# Mutating a minibinder against integration host factor subunit beta

The target is integration host factor subunit beta.

Target sequence: MTKSELVELIASKQTQLSVKDVELAVKSIIEHMSQSLADGQRIEIRGFGSFSLHHRAARTGRNPKTGDAVQLPAKFVPHFKPGKELREQVNDSMKKGF

Starting binder sequence: SEAEMERLFRNIVLLGKMMLLFRKQIKKQLKEDPHDEELKEYGQEQMKEMMKMLKALMKGAGLGDFPVSESFYNFDADDD

Folding the sequences together gives this model.
Amino acid sequence: MTKSELVELIASKQTQLSVKDVELAVKSIIEHMSQSLADGQRIEIRGFGSFSLHHRAARTGRNPKTGDAVQLPAKFVPHFKPGKELREQVNDSMKKGF
Amino acid sequence: SEAEMERLFRNIVLLGKMMLLFRKQIKKQLKEDPHDEELKEYGQEQMKEMMKMLKALMKGAGLGDFPVSESFYNFDADDD
């Protein structure tokens, strides 16, 4: 699967959720994610999980092609944490043989 | 139950969109610092874990399996 195929898969699954209230809820969640990320805030989605930017301090790294020391500035690194309900859905899906 | 299936489909869509957002953020950071191999490795690990979850959810929803190109985990690749 490529990025374009994942986008198409998501789009097709959104239409399969064809109840109007579910579509509005998904749209609202996506808008909240975009706004919270722009504000630098943690995104928490009930029944799913959380997405945040974690601070990573400035450090000295290595250029893997040259071996030279490289100064890496402080960064905010994305982090996704699945919530309890999502983790349970994954486990249940792995256990289903029928 | 219908409610359980609706929550499952909702989380499939949310996880897929979260993966695209996560990938976009990693690529943005690596465009500024292409030599940050730790960020590349972290991003690849997290994307592979999220893909395992997506595959499991889709199997549980009866939507089948799907192949994943290794290029999806390559943040230097041009997706356009």
């Amino acid at each position: 699967m490529t990025k374009s195929e994942l986008v198409e898969l998501i789009a097709s699954k959104q239409t399969q959720l064809s109840v109007k209230d579910v579509e509005l809820a998904v749209k609202s969640i996506i808008e909240h994610m975009s706004q919270s990320l722009a504000d630098g805030q943690r995104i928490e989605i009930r029944g799913f999980g959380s997405f945040s930017l974690h601070h990573r301090a400035a450090r000295t790294g290595r250029n893997p092609k040259t071996g030279d020391a490289v100064q890496l500035p402080a960064k905010f690194v994305p982090h996704f944490k699945p919530g309890k309900e999502l983790r349970e859905q994954v486990n249940d899906s792995m256990k289903k043989g029928f | 139950s219908e409610a359980e299936m609706e929550r499952l489909f909702r989380n499939i869509v949310l996880l897929g969109k979260m993966m695209l957002l996560f990938r976009k953020q990693i690529k943005k950071q690596l465009k500024e610092d292409p030599h940050d191999e730790e960020l590349k490795e972290y991003g690849q690990e997290q994307m592979k874990e999220m893909m395992k979850m997506l595959k499991a959810l889709m199997k549980g929803a009866g939507l089948g399996d799907f192949p994943v190109s290794e290029s999806f985990y390559n943040f230097d690749a041009d997706d356009d």

All structures and binding outcomes here are computed predictions; none is measured.

## The first helix and the target's strands

The first candidate carries Q25I and ranks about level with the starting design. In the binder's first helix, Q25 rests against target P78. Isoleucine keeps that contact and also reaches target F51. A hydrophobic side chain suits these nonpolar neighbours, but the added contact brings no clear advantage, and Q25 stays.

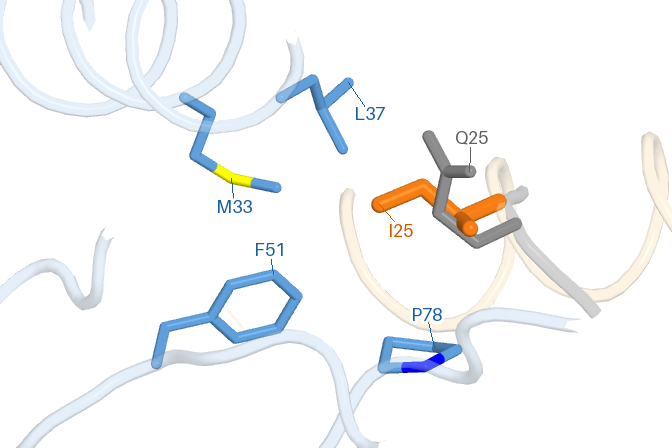
Binder Q25I near target M33, L37, F51 and P78, with the old side chain in gray, the new one in orange and target residues in blue. Dashes in these pictures mark polar contacts in a single prediction; the discussion ignores those that don't recur across predictions.

Combining E6K, F22T and E37V gives a candidate that scores far below the start. K6 lies against target L17, which E6 only grazes. Replacing the F22 ring with a small threonine keeps target P78 but gives up F51, and in the second helix V37 loses the contact E37 makes with target P64. Binder N11 also loses its hydrogen bond to the target G47 backbone. The drop cannot be assigned to any one mutation.

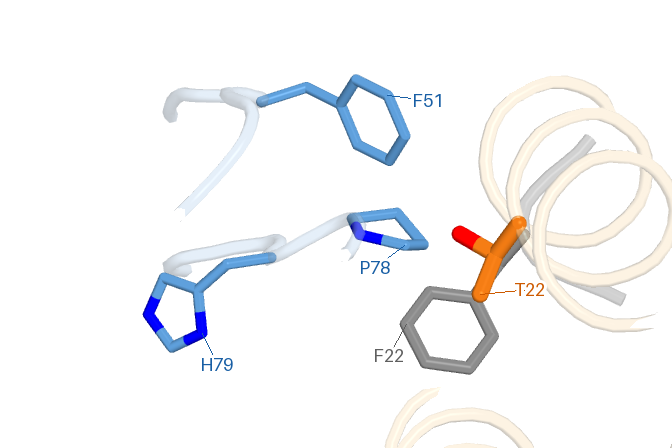
Binder F22T beside target F51, P78 and H79.

## The second helix

With Y42F, L57G and F72D, the binder is predicted to bind far more weakly than the start. Y42F removes the hydroxyl that presumably makes the hydrogen bond to the target P78 backbone. L57G deletes a side chain nestled among target L86, Q89 and V90, and glycine tends to destabilize helices. In the binder's tail, F72D puts a charge where a ring meets target K3 and L6. The candidate cannot be placed reliably on the target, so these remain possible causes only.

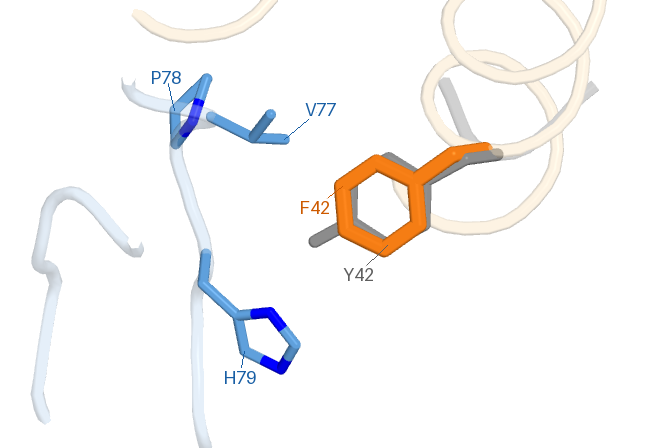
Binder Y42F beside target V77, P78 and H79.

L57Y alone ranks far lower than the start. Again there is no dependable bound arrangement from which to read new contacts. Leucine's site among target L86, Q89 and V90 may be unable to accommodate a larger ring with a polar tip. A preference for a medium-sized aliphatic side chain would also fit the glycine candidate.

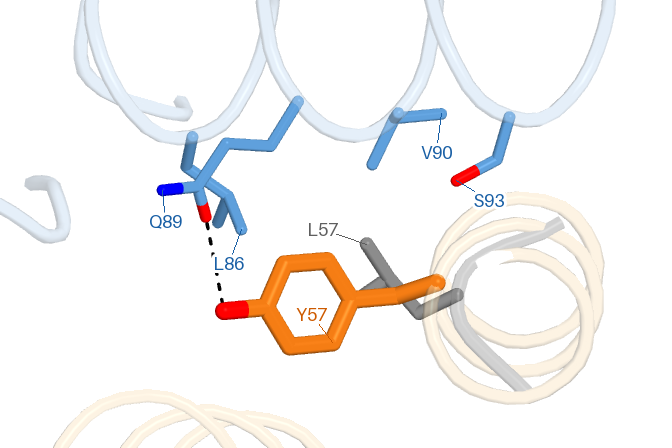
Binder L57Y among target L86, Q89, V90 and S93.

## The first helix and the binder's loops

The candidate with R10I, Q25E and F72M scores below the start. R10 only brushes target L17, V22 and V26, and I10 is similarly marginal at target I29. E25 keeps the contact with target P78, while M72 has no steady partner in place of target K3 and L6. The binder also shifts, with its F9 trading target L17 for I10. Losing the tail's aromatic contact may matter, but so may the shift or the new charge beside a nonpolar patch.

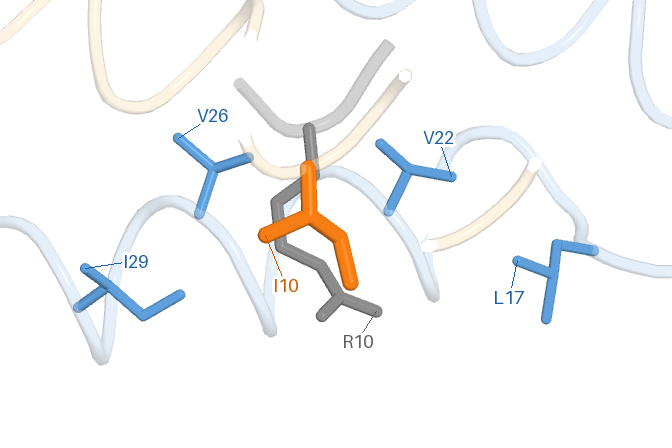
Binder R10I near target L17, V22, V26 and I29.

Together, L8Y, I26M and D33N give a binder predicted to bind more tightly than the start. L8 hardly reaches target Q89, whereas the longer Y8 lies against it and hydrogen-bonds to target S93. M26 meets target P78 as isoleucine does. In the loop between the helices, N33 stays on target P73 but loses the salt bridge from D33 to target K75. Elsewhere, binder E6 gains hydrogen bonds to target S18. Tyrosine's ring and hydroxyl are a plausible source of the gain, though this candidate does not isolate them. All three mutations carry forward in the best design so far.

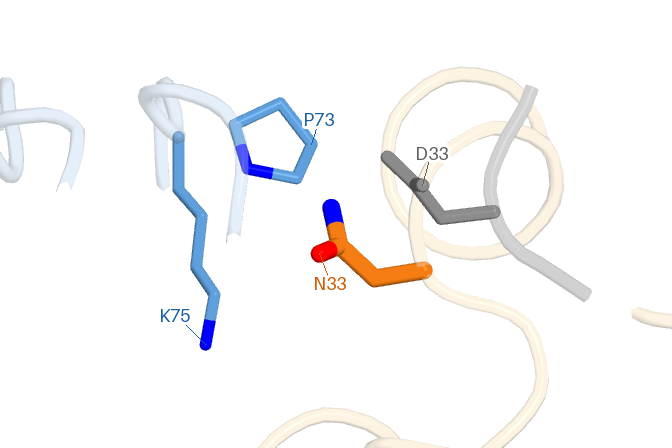
Binder D33N beside target P73 and K75.

## The first helix and the target's helices

L14Y scores far below the best design so far. L14 sits in a hydrophobic site against target I29 and F48. Tyrosine keeps F48 but exchanges I29 for target I45, and binder E6 loses its hydrogen bonds to target S18. The site may be too tight for the ring, or too nonpolar for its hydroxyl.

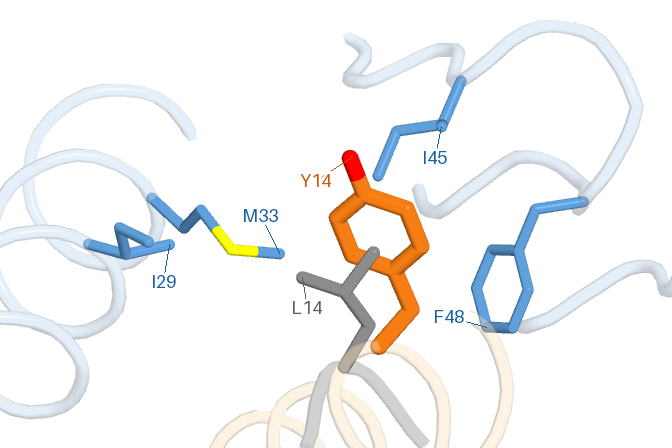
Binder L14Y among target I29, M33, I45 and F48.

The E6A candidate is predicted to bind more weakly than the best design so far. Near the start of the helix, E6 touches target L17, V19 and V22 and hydrogen-bonds to the S18 side chain and the S18 and V19 backbone. Alanine retains only a glancing contact with target L17. In this design, glutamate's reach and ability to accept hydrogen bonds appear useful.

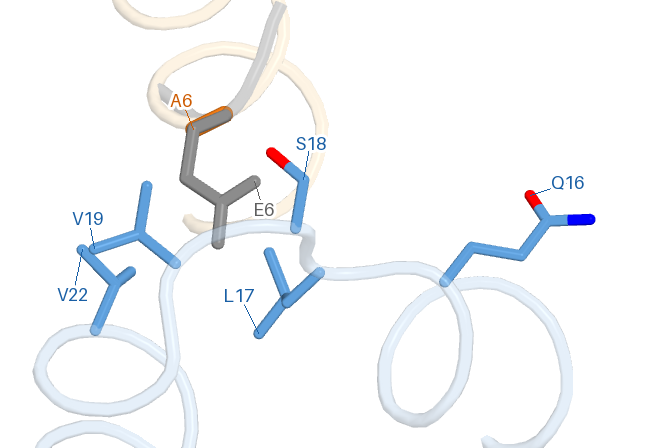
Binder E6A near target Q16, L17, S18, V19 and V22.

The reversion Y8L ranks lower than the best design so far. Leucine still contacts target Q89 but cannot hydrogen-bond to S93, and binder E6 loses its bonds to the target S18 and V19 backbone. Because M26 and N33 remain, this comparison isolates a benefit from Y8, which may act directly or by helping to position the helix.

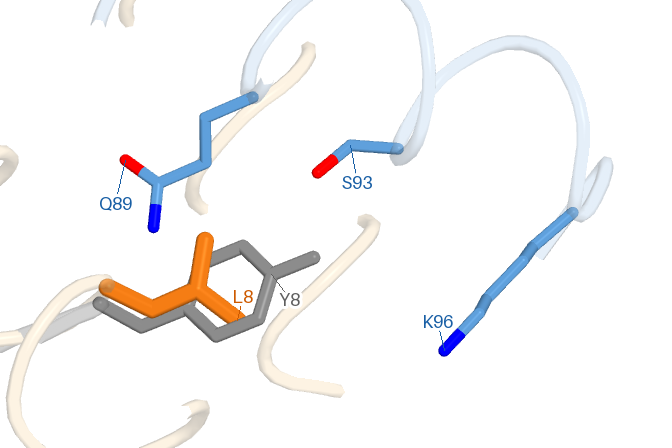
Binder Y8L beside target Q89, S93 and K96.

A candidate combining Y8K, L20T and M26Y scores far below the best design so far. K8 gives up tyrosine's contacts and brings a positive charge close to target K96. T20 makes no lasting contact where leucine spans target K3, L6, V7 and I10. Y26 stays against target P78 and adds a hydrogen bond to its backbone. Charge repulsion and lost hydrophobic contact are both plausible costs, but their shares are unknown.

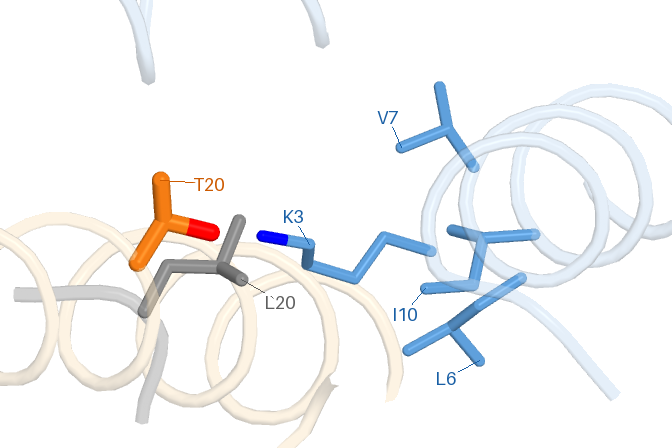
Binder L20T near target K3, L6, V7 and I10.

V13I, G16A and D80E together rank far lower than the best design so far. V13 rests on target K13 and Q14, while I13 only skims target I10 and V26. A16 firms up glycine's faint contact with target L6. At the end of the tail, E80 has no steady partner, where D80 grazes target T2, K3 and S4. Binder E6 also loses hydrogen bonds. Extra bulk on the helix face may disturb its seating, though the contacts do not readily explain so large a drop.

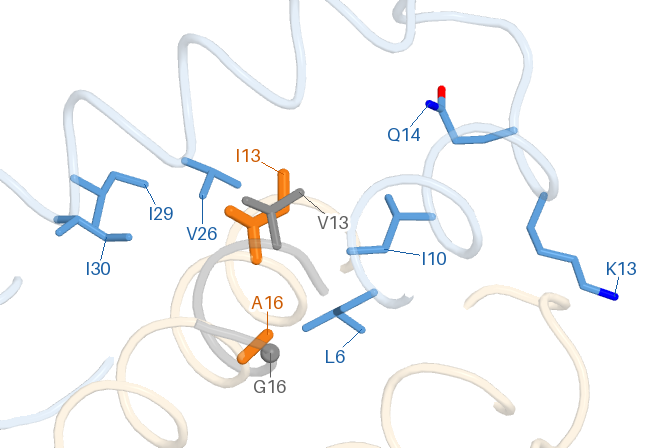
Binder V13I and G16A among target L6, I10, K13, Q14, V26, I29 and I30.

## The hydrophobic middle of the first helix

With L15M, the binder is predicted to bind more weakly than the best design so far. Both leucine and methionine lie against target F48 and F80, so the local contacts do not explain the result. Farther away, binder E6 loses its hold on target L17 and S18, while binder N11 and M18 gain contact with target F48.

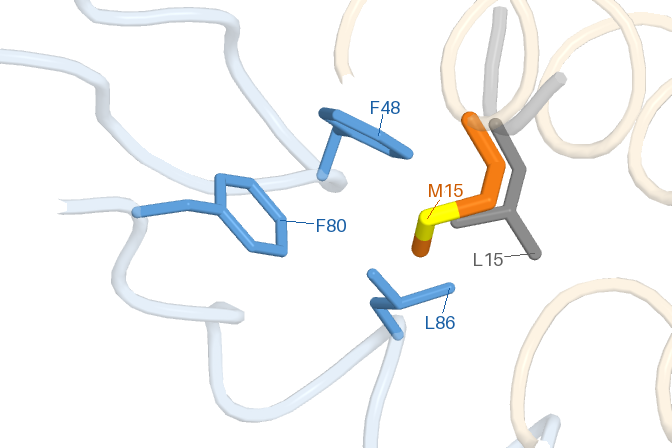
Binder L15M beside target F48, F80 and L86.

K17L scores above the best design so far. Lysine lies against target I30 and M33, carrying a charge into nonpolar surroundings. Leucine keeps I30 and reaches target L6 and I29, probably a better match for this hydrophobic surface. Binder V13 gains target I10, and binder L14 gains target I45. Binder E6 loses its hydrogen bonds to target S18 here too, so that loss need not mean a poorer design. K17L is carried forward.

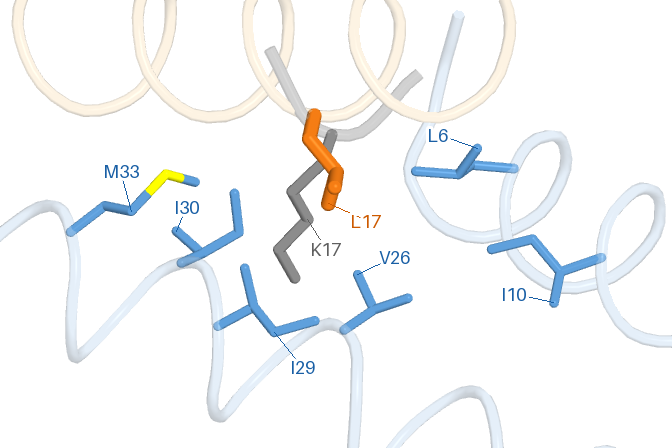
Binder K17L among target L6, I10, V26, I29, I30 and M33.

L15M, now made alongside K17L, ranks about the same as the best design so far. Methionine again preserves the contacts with target F48 and F80. Binder D79 gains a backbone hydrogen bond with target K3, while peripheral contacts such as binder E37 with target P64 disappear. The effect of this mutation seems to depend on the surrounding sequence, but it helps in neither setting, and L15 stays.

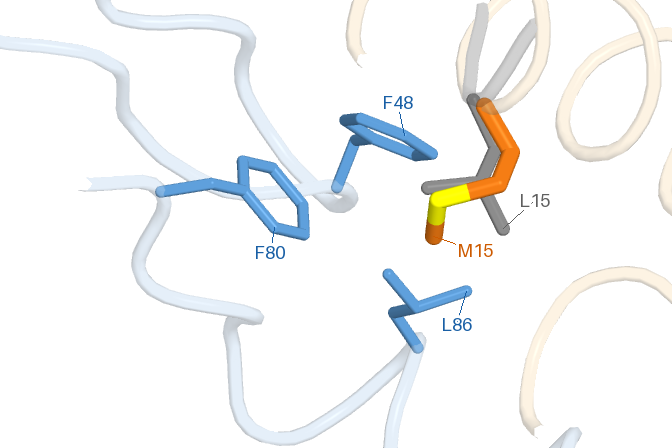
Binder L15M with target F48, F80 and L86.

## The edges of the interface

The combination of F22T, Q29A and N33D scores about even with the best design so far. T22 keeps target F51 but loses P78. Q29 touches target F76 and hydrogen-bonds to its backbone, whereas A29 bonds through its own backbone to target K75. D33 restores the salt bridge to K75 and firms up contact with target P73, both of which N33 now only brushes. Gains and losses may cancel, or each may be small. F22T is thus tolerated in this company, but none of these mutations is kept.

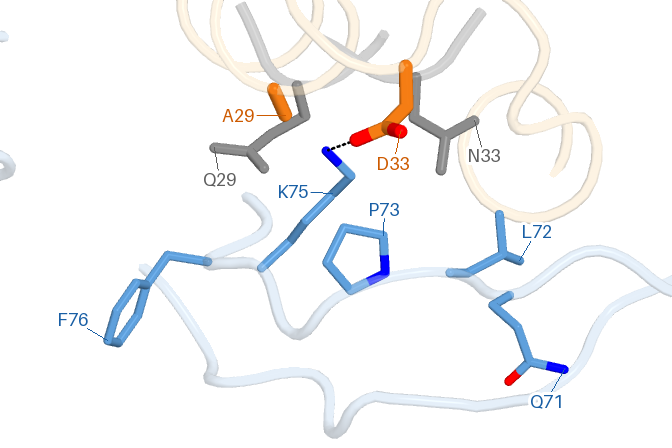
Binder N33D and Q29A near target Q71, L72, P73, K75 and F76.

A56P leaves predicted binding about unchanged from the best design so far. Late in the second helix, A56 touches target M94 and makes a backbone hydrogen bond to target S93. Proline loses that bond, keeps M94 and adds target V90. Proline usually strains a helix, and the added nonpolar contact may offset that cost. A56 stays.

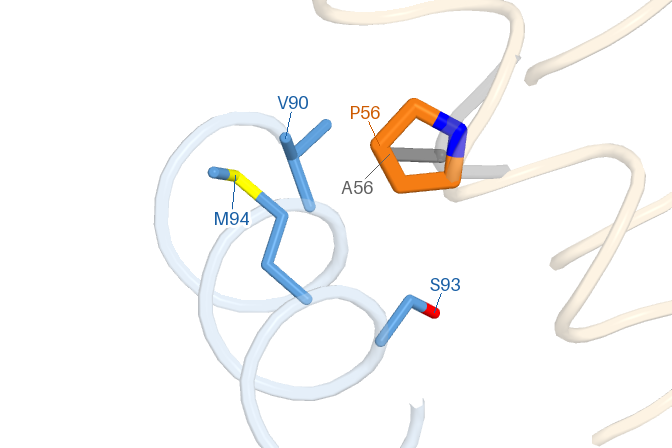
Binder A56P beside target V90, S93 and M94.

## The whole interface

The best design overall carries L8Y, K17L, I26M and D33N. It ranks far higher than the start, and its interface is predicted with confidence.

Final binder sequence: SEAEMERYFRNIVLLGLMMLLFRKQMKKQLKENPHDEELKEYGQEQMKEMMKMLKALMKGAGLGDFPVSESFYNFDADDD

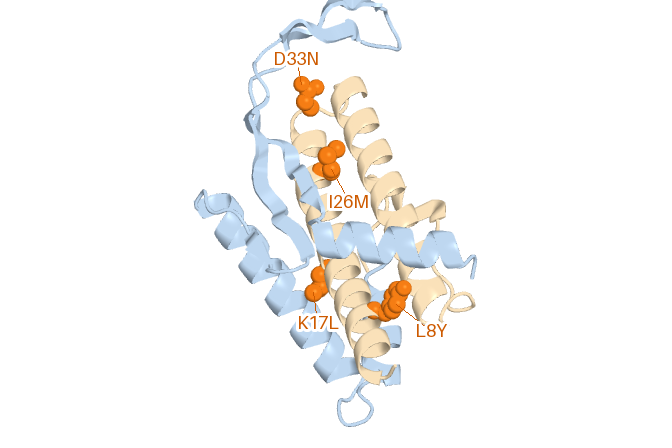
The final complex, with the target in pale blue, the binder in pale orange and the side chains that differ from the start as orange spheres.

The predictions favor a hydrophobic face on the binder's first helix, where L14, L15, L17, M18, L20 and L21 cover a surface that includes target L6, I29, I30, M33, F48, F51 and F80. Single mutations support leucine over lysine at binder position 17, and tyrosine over leucine at position 8, beside target Q89 and S93. On the second helix, they support keeping L57 against target L86, Q89 and V90. Binder Y42 hydrogen-bonds to the target backbone, and acidic D36 and E38 pair with target R56, R59 and K75, though none of these is tested alone.

The predictions disfavor tyrosine at binder positions 14 and 57 and, at least before K17L, alanine at position 6. Combined mutations suggest, less firmly, avoiding a positive charge near target K96, a small polar residue at binder position 20, added bulk at 13 and 16, and loss of the F72 ring. Binder positions 25 and 56 accept isoleucine and proline, respectively, without a predicted gain.